# Shaping a minibinder for an MmcQ/YjbR family protein

The target is an MmcQ/YjbR family DNA-binding protein from Desulfovibrio. Its site is a mostly helical surface where leucines and alanines lie beside acidic side chains.

Target sequence: MPARGAILAYVREKFGTEPEYPWARYPHYAVLRHQQGRKWYALIMDVPPDRLGLAGDGPVEIINLKSDGALDLLISGTPGILPAYHMDKRHWVSILLDGGITPEELFALIDASHALTGGRAGGPRRHRMPLAK

Starting minibinder, 79 residues: GLDPNSPEGRYARNLADAEKAHAIQRAAPIFFKRQLRELTSPAERRALINRFRRYSRAFIASIKDPQTKRHFLELLRAQ

Co-folded model of the target and the binder:
């Protein structure tokens, strides 16, 4: 099971990313963004499970990653991959870190998200969370 | 400024499109292989194979760069 620490080590080594914690109210929400430019490619959150339609007590950890229509077809129905939480559901997905995804699978999706946001089209900029209520 | 429909603008878009296609395609064998291995029902295996076939068609259709699109069509035929 990929832990937050393993994710942070991976993106630091591969992309030079240092996590940012832009919200004092949510000190564990980590934004991963490109070194060049300001676009996010990932957001790690701890959320109540009922917000994700899940049973259980205590917060669960997710990572939000950029997707597109072709990638959505590939990953649709995979256990632990959910419709995006707090992100535009048309362009993002949420992944439970303890939902059965392997590090190899997760790192491949992180790489795809980084590539999808690396051009001039991409994810949200630093000072805005692009959330529909 | 750079016209996105100029030869230079199209070349830049095609390079970015190719980089995205290659990153997304690296994920495909990882997810397909694990999911296929974990299924025991012929109906579920058939459904997974059909979803992967739909993915392959959608993925290739989404590629704008002609050289990159041809590359993945050739890979699909060889697999």
């Amino acid at each position: 099971m990929p832990a937050r620490g393993a994710i942070l080590a991976y993106v630091r080594e591969k992309f030079g990313t240092e996590p940012e914690y832009p919200w004092a109210r949510y000190p564990h929400y980590a934004v991963l963004r490109h070194q060049q430019g300001r676009k996010w490619y990932a957001l790690i959150m701890d959320v109540p499970p009922d917000r994700l339609g899940l049973a259980g007590d205590g917060p669960v950890e997710i990572i939000n990653l950029k997707s597109d229509g072709a990638l959505d077809l590939l990953i649709s129905g995979t256990p632990g991959i959910l419709p995006a939480y707090h992100m535009d559901k048309r362009h993002w997905v949420s992944i439970l870190l303890d939902g059965g995804i392997t590090p190899e699978e997760l790192f491949a999706l992180i790489d795809a998200s980084h590539a999808l946001t690396g051009g001039r089209a991409g994810g949200p900029r630093r000072h805005r969370m692009p959330l529909a209520k | 400024g750079l016209d996105p429909n100029s030869p230079e603008g199209r070349y830049a878009r095609n390079l970015a499109d190719a980089e995205k296609a290659h990153a997304i395609q690296r994920a495909a064998p990882i997810f397909f292989k694990r999911q296929l291995r974990e299924l025991t029902s012929p109906a579920e295996r058939r459904a997974l194979i059909n979803r992967f076939r739909r993915y392959s068609r959608a993925f290739i259709a989404s590629i704008k760069d002609p050289q990159t699109k041809r590359h993945f069509l050739e890979l699909l035929r060889a697999q």

Nothing here rests on binding measurements; every structure and outcome is computed.

Initially, the binder's first helix sets F31 among target L74, I75, T78, E105 and L109, while binder R34 forms a salt bridge with E105. The second helix rests Y55 on target A70 and L74. Substitutions are always in the binder, and each variant is compared with the working design, the best so far.

## 1. R34→K/Y55→I

Q: What does R34→K/Y55→I, one substitution in each of these helices, do?

A: The modelled interface improves, and this becomes the working design. K34 keeps the salt bridge to target E105, adds contact with T78 and hydrogen-bonds to the G100 backbone. I55 lies against target L73 and L74, where tyrosine met A70 and L74. A compact aliphatic side chain may suit these leucines, but either substitution could explain the gain.

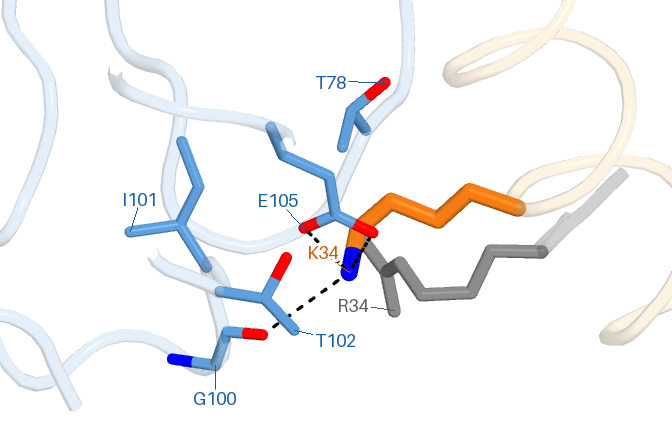
R34→K near target T78, G100 and E105, with the old side chain gray, the new one orange and target residues blue. These views use one predicted model apiece and draw its polar contacts as dashes; a bond that most other predictions lack is treated as absent in the text.

## 2. L2→F/F31→Y

Q: How does L2→F/F31→Y, in a loop and the first helix, fare?

A: It is expected to hurt and is dropped. F2 only grazes target R120, where leucine had no lasting contact. Y31 keeps the phenylalanine's neighbours and adds a hydrogen bond to the target's E105 backbone. Burying a hydroxyl may cost more than that bond repays, though F2 could also contribute.

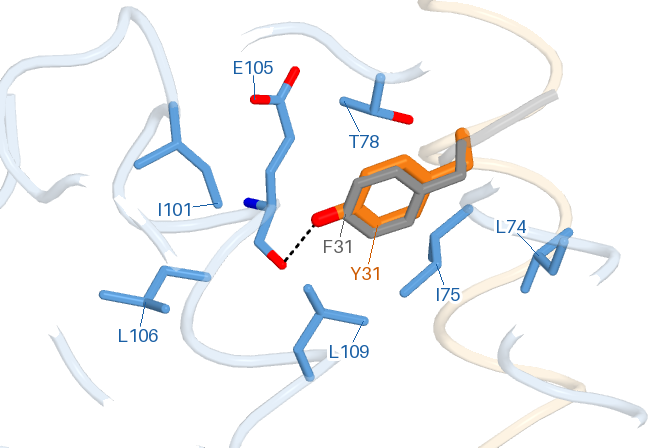
F31→Y among target I75, T78, E105 and L109.

## 3. R51→I/I55→Y

Q: What follows from R51→I/I55→Y in the second helix?

A: The variant is a poorer predicted binder and is set aside. Position 51 exchanges a hydrogen bond to the target's L73 backbone for nonpolar contact with that residue. Y55 meets target A70 instead of L73, and the binder shifts. Either the lost bond or the bulkier ring could be responsible.

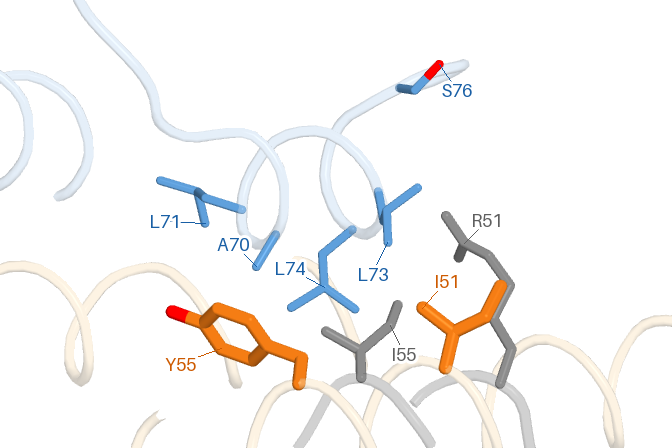
R51→I/I55→Y beside target A70, L73 and L74.

## 4. F31→R/I55→L

Q: What happens with F31→R/I55→L, across both helices?

A: The predicted effect is strongly negative, so neither is kept. F31 previously sat among target I75, T78, E105 and L109, and I55 against L73 and L74; now the binder cannot be placed reliably. A charge in largely hydrophobic surroundings is a plausible cause, although L55 is not tested separately.

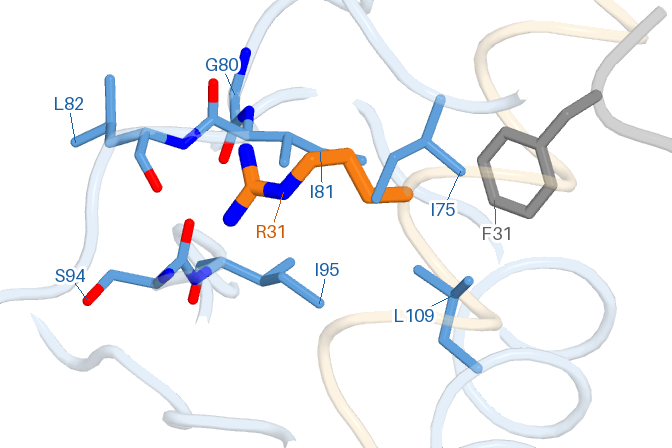
F31→R laid onto the earlier design's pose, near target I75, I81 and L109.

## 5. Q35→F/R51→K

Q: And Q35→F/R51→K, again one in each helix?

A: By the model, this variant is far less likely to bind, and it is discarded. In the working design, Q35 hydrogen-bonds to target T78 and the L74 backbone, and R51 to the L73 backbone. The variant has no dependable placement, perhaps because phenylalanine cannot make glutamine's bonds and lysine has less reach than arginine.

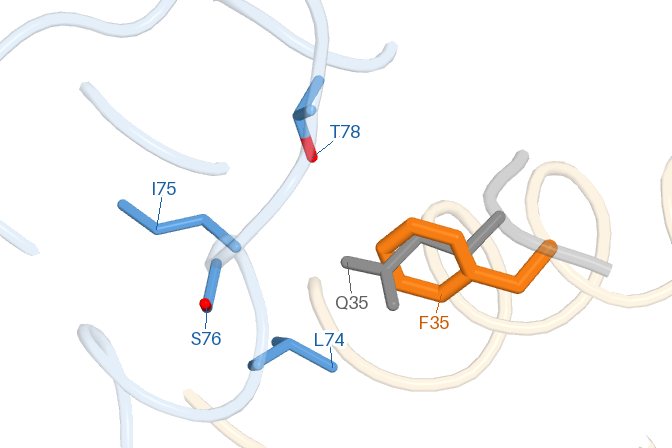
Q35→F beside target L74, S76 and T78.

## 6. E19→L/Q35→R

Q: What does E19→L/Q35→R do in the first helix?

A: The modelled interface deteriorates, and the working design stands. Position 19 remains marginal, near target A115. R35 merely brushes target L74, S76 and G77, without glutamine's hydrogen bonds. Arginine can donate such bonds, so its length or geometry may be the problem.

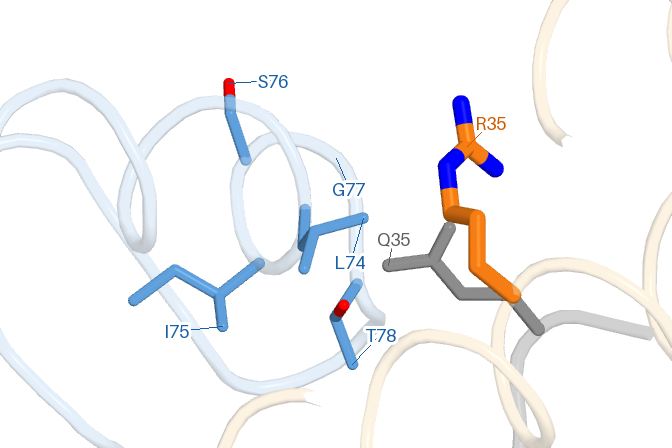
Q35→R near target L74, S76, G77 and T78.

## 7. E19→F/I55→Y

Q: How does E19→F/I55→Y, an aromatic ring for each helix, compare?

A: It is a much poorer predicted binder and is not retained. F19 loses glutamate's faint contact with target A115 and R120. Y55 covers target A70, L71 and L74 but leaves L73. As in variant 3, tyrosine seems less suitable than isoleucine, though both comparisons include another substitution.

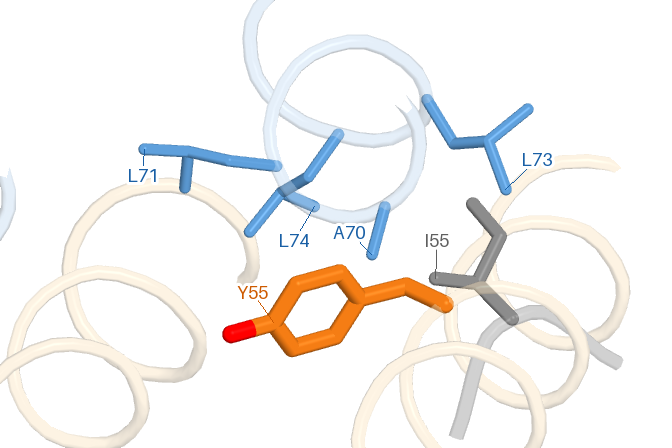
I55→Y beside target A70, L71, L73 and L74.

## 8. Q35→F

Q: What does Q35→F do alone?

A: It is expected to hurt greatly, so Q35 stays. No trustworthy bound arrangement emerges. This substitution suffices for a loss like that of variant 5, probably by removing the hydrogen bonds to target L74 and T78 or by crowding that spot.

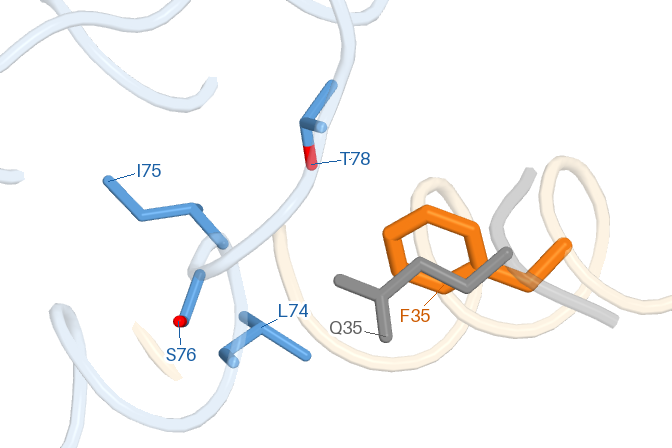
Q35→F near target L74, I75, S76 and T78.

## 9. F52→I

Q: What about F52→I in the second helix?

A: The modelled interface deteriorates sharply, and F52 is retained. Its ring rests on target L74, whereas with isoleucine the binder's position becomes uncertain. The shorter, branched side chain may fail to reach that leucine or to support the binder's own helices.

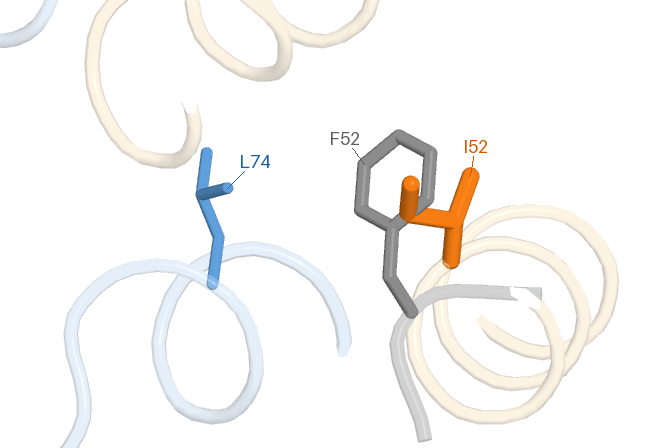
F52→I beside target L74.

## 10. A28→M

Q: What comes of A28→M in the first helix?

A: The predicted effect is positive, and M28 joins the working design. Like alanine, it contacts target L74, but its longer, flexible side chain probably fills the space better. Binder A27 now meets target L71 and A108, while binder F31 gains target L74 and leaves T78.

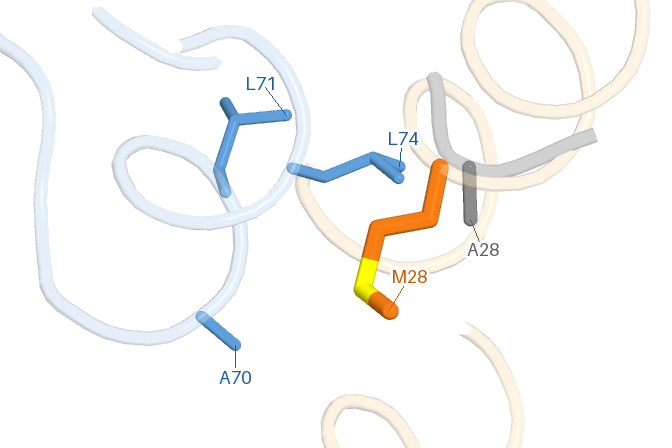
A28→M near target A70, L71 and L74.

## 11. R13→A/Q35→F

Q: How does the first helix respond to R13→A/Q35→F?

A: Binding becomes far less likely, by the model, and both are dropped. The complex has no reliable arrangement. R13 had no stable target contact, whereas Q35 bonded to target L74 and T78, so variant 8 points to F35 as the likely cause.

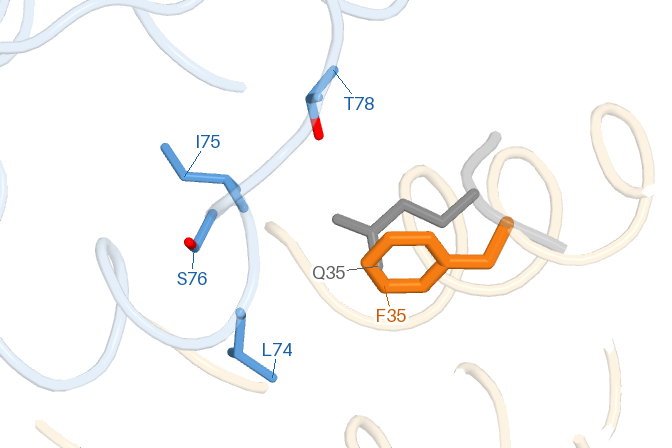
Q35→F alongside target L74, I75 and T78.

## 12. A23→S/F52→I

Q: What is the effect of A23→S/F52→I, spanning both helices?

A: The predicted effect is strongly negative, leaving the working design unchanged. S23 settles against target A112, which alanine only skimmed, but I52 loses the ring's contact with target L74 and the binder moves. Given variant 9, I52 is the main suspect.

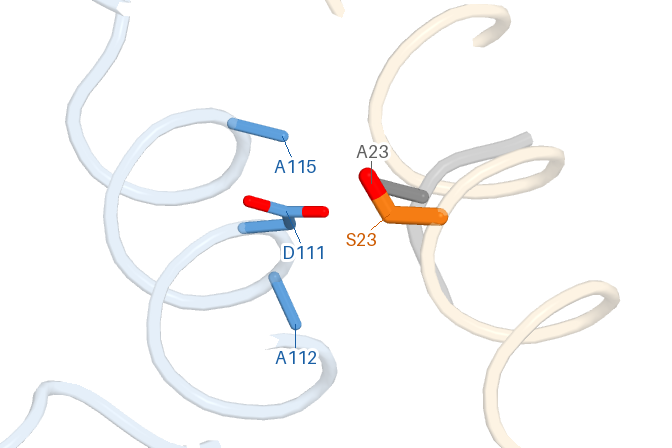
A23→S near target D111, A112 and A115.

## 13. I24→L/F59→Y

Q: How does I24→L/F59→Y, in the first and second helices, fare?

A: This poorer predicted binder is not carried forward. I24 lightly touched target L71 and L116, and F59 lay on target A70; neither replacement holds a steady contact. Altered branching or the added hydroxyl may disturb the fit.

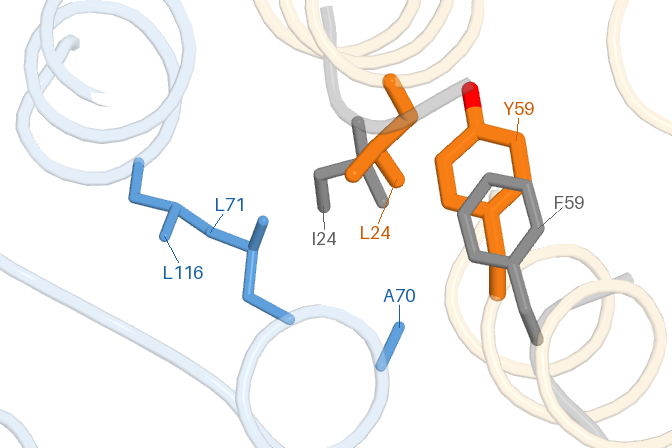
I24→L/F59→Y near target A70, L71 and L116.

## 14. K20→R/I24→T

Q: What does K20→R/I24→T, on neighbouring turns of the first helix, do?

A: It is expected to help, and both enter the working design. R20 keeps lysine's contact with target L116 but not A115. T24 rests against target D68, and binder A23 regains target A112. A small polar residue may suit the aspartate's surroundings, but the pair's effects cannot be separated.

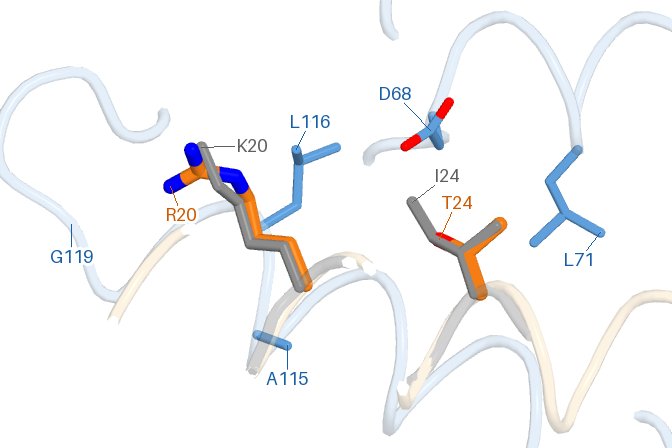
K20→R/I24→T near target D68, L71, A115 and L116.

## 15. S56→A/S62→R

Q: What happens with S56→A/S62→R in the second helix?

A: The variant is a far poorer predicted binder and is discarded. It cannot be positioned with confidence, yet neither serine had a persistent target contact. The contacts do not explain this result.

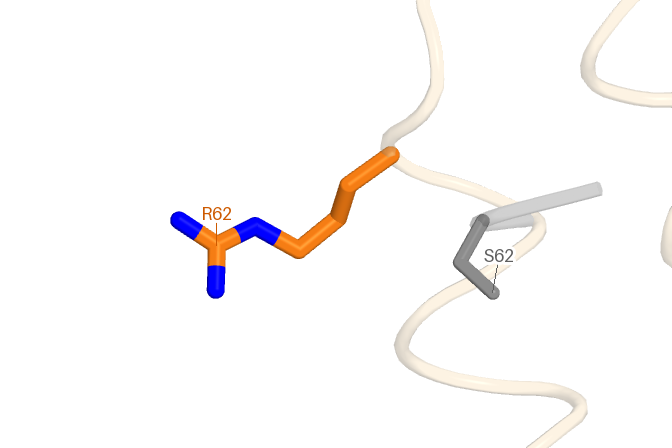
S62→R laid onto the earlier design's pose, with no target residue close enough to draw.

## 16. E19→R/K34→R

Q: What follows from E19→R/K34→R in the first helix?

A: The predicted effect is roughly neutral, and the working design stays. Position 19 still only grazes target A115. R34 preserves lysine's contact with target T78 and salt bridge to E105, suggesting that either positive side chain serves.

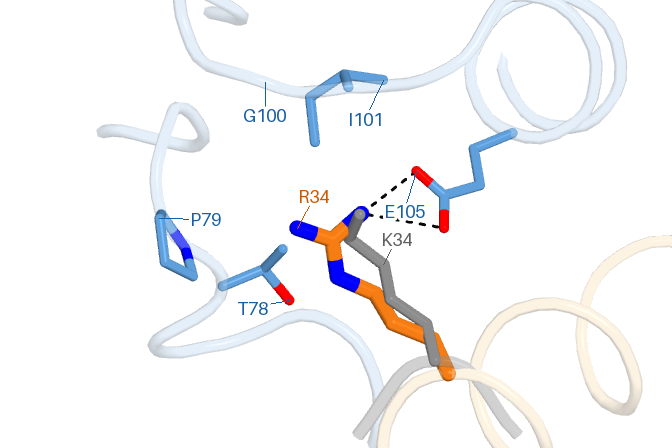
K34→R near target T78, G100 and E105.

## What the target wants

The best design is variant 14, carrying K20→R/I24→T/A28→M/R34→K/Y55→I. It is a far better predicted binder than the start, with a confidently modelled interface.

Final sequence: GLDPNSPEGRYARNLADAERAHATQRAMPIFFKKQLRELTSPAERRALINRFRRISRAFIASIKDPQTKRHFLELLRAQ

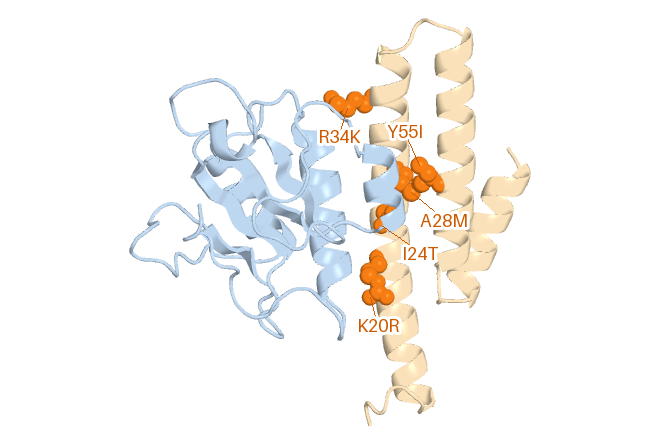
The whole final complex, target pale blue and binder pale orange, with side chains that differ from the start as orange spheres.

The predictions favor surrounding target L74 with hydrophobic binder side chains: methionine at 28, phenylalanine at 31 and 52, and isoleucine at 55. Of these, only M28 and F52 are supported by single substitutions. Binder A27 and F59 extend the patch to target L71, A108 and A70.

Around it, they favor binder Q35 and R51, hydrogen-bonding to the target backbone at L74 and L73 respectively, and a positive residue at 34 facing target E105, which binder I30 also contacts. Binder R20 and T24, against target L116 and D68, are favored as a pair.

The clearest things to avoid, by the model, are phenylalanine at 35 and isoleucine at 52. Paired substitutions also argue, less firmly, against arginine at 31 or 35 and tyrosine at 31 or 55.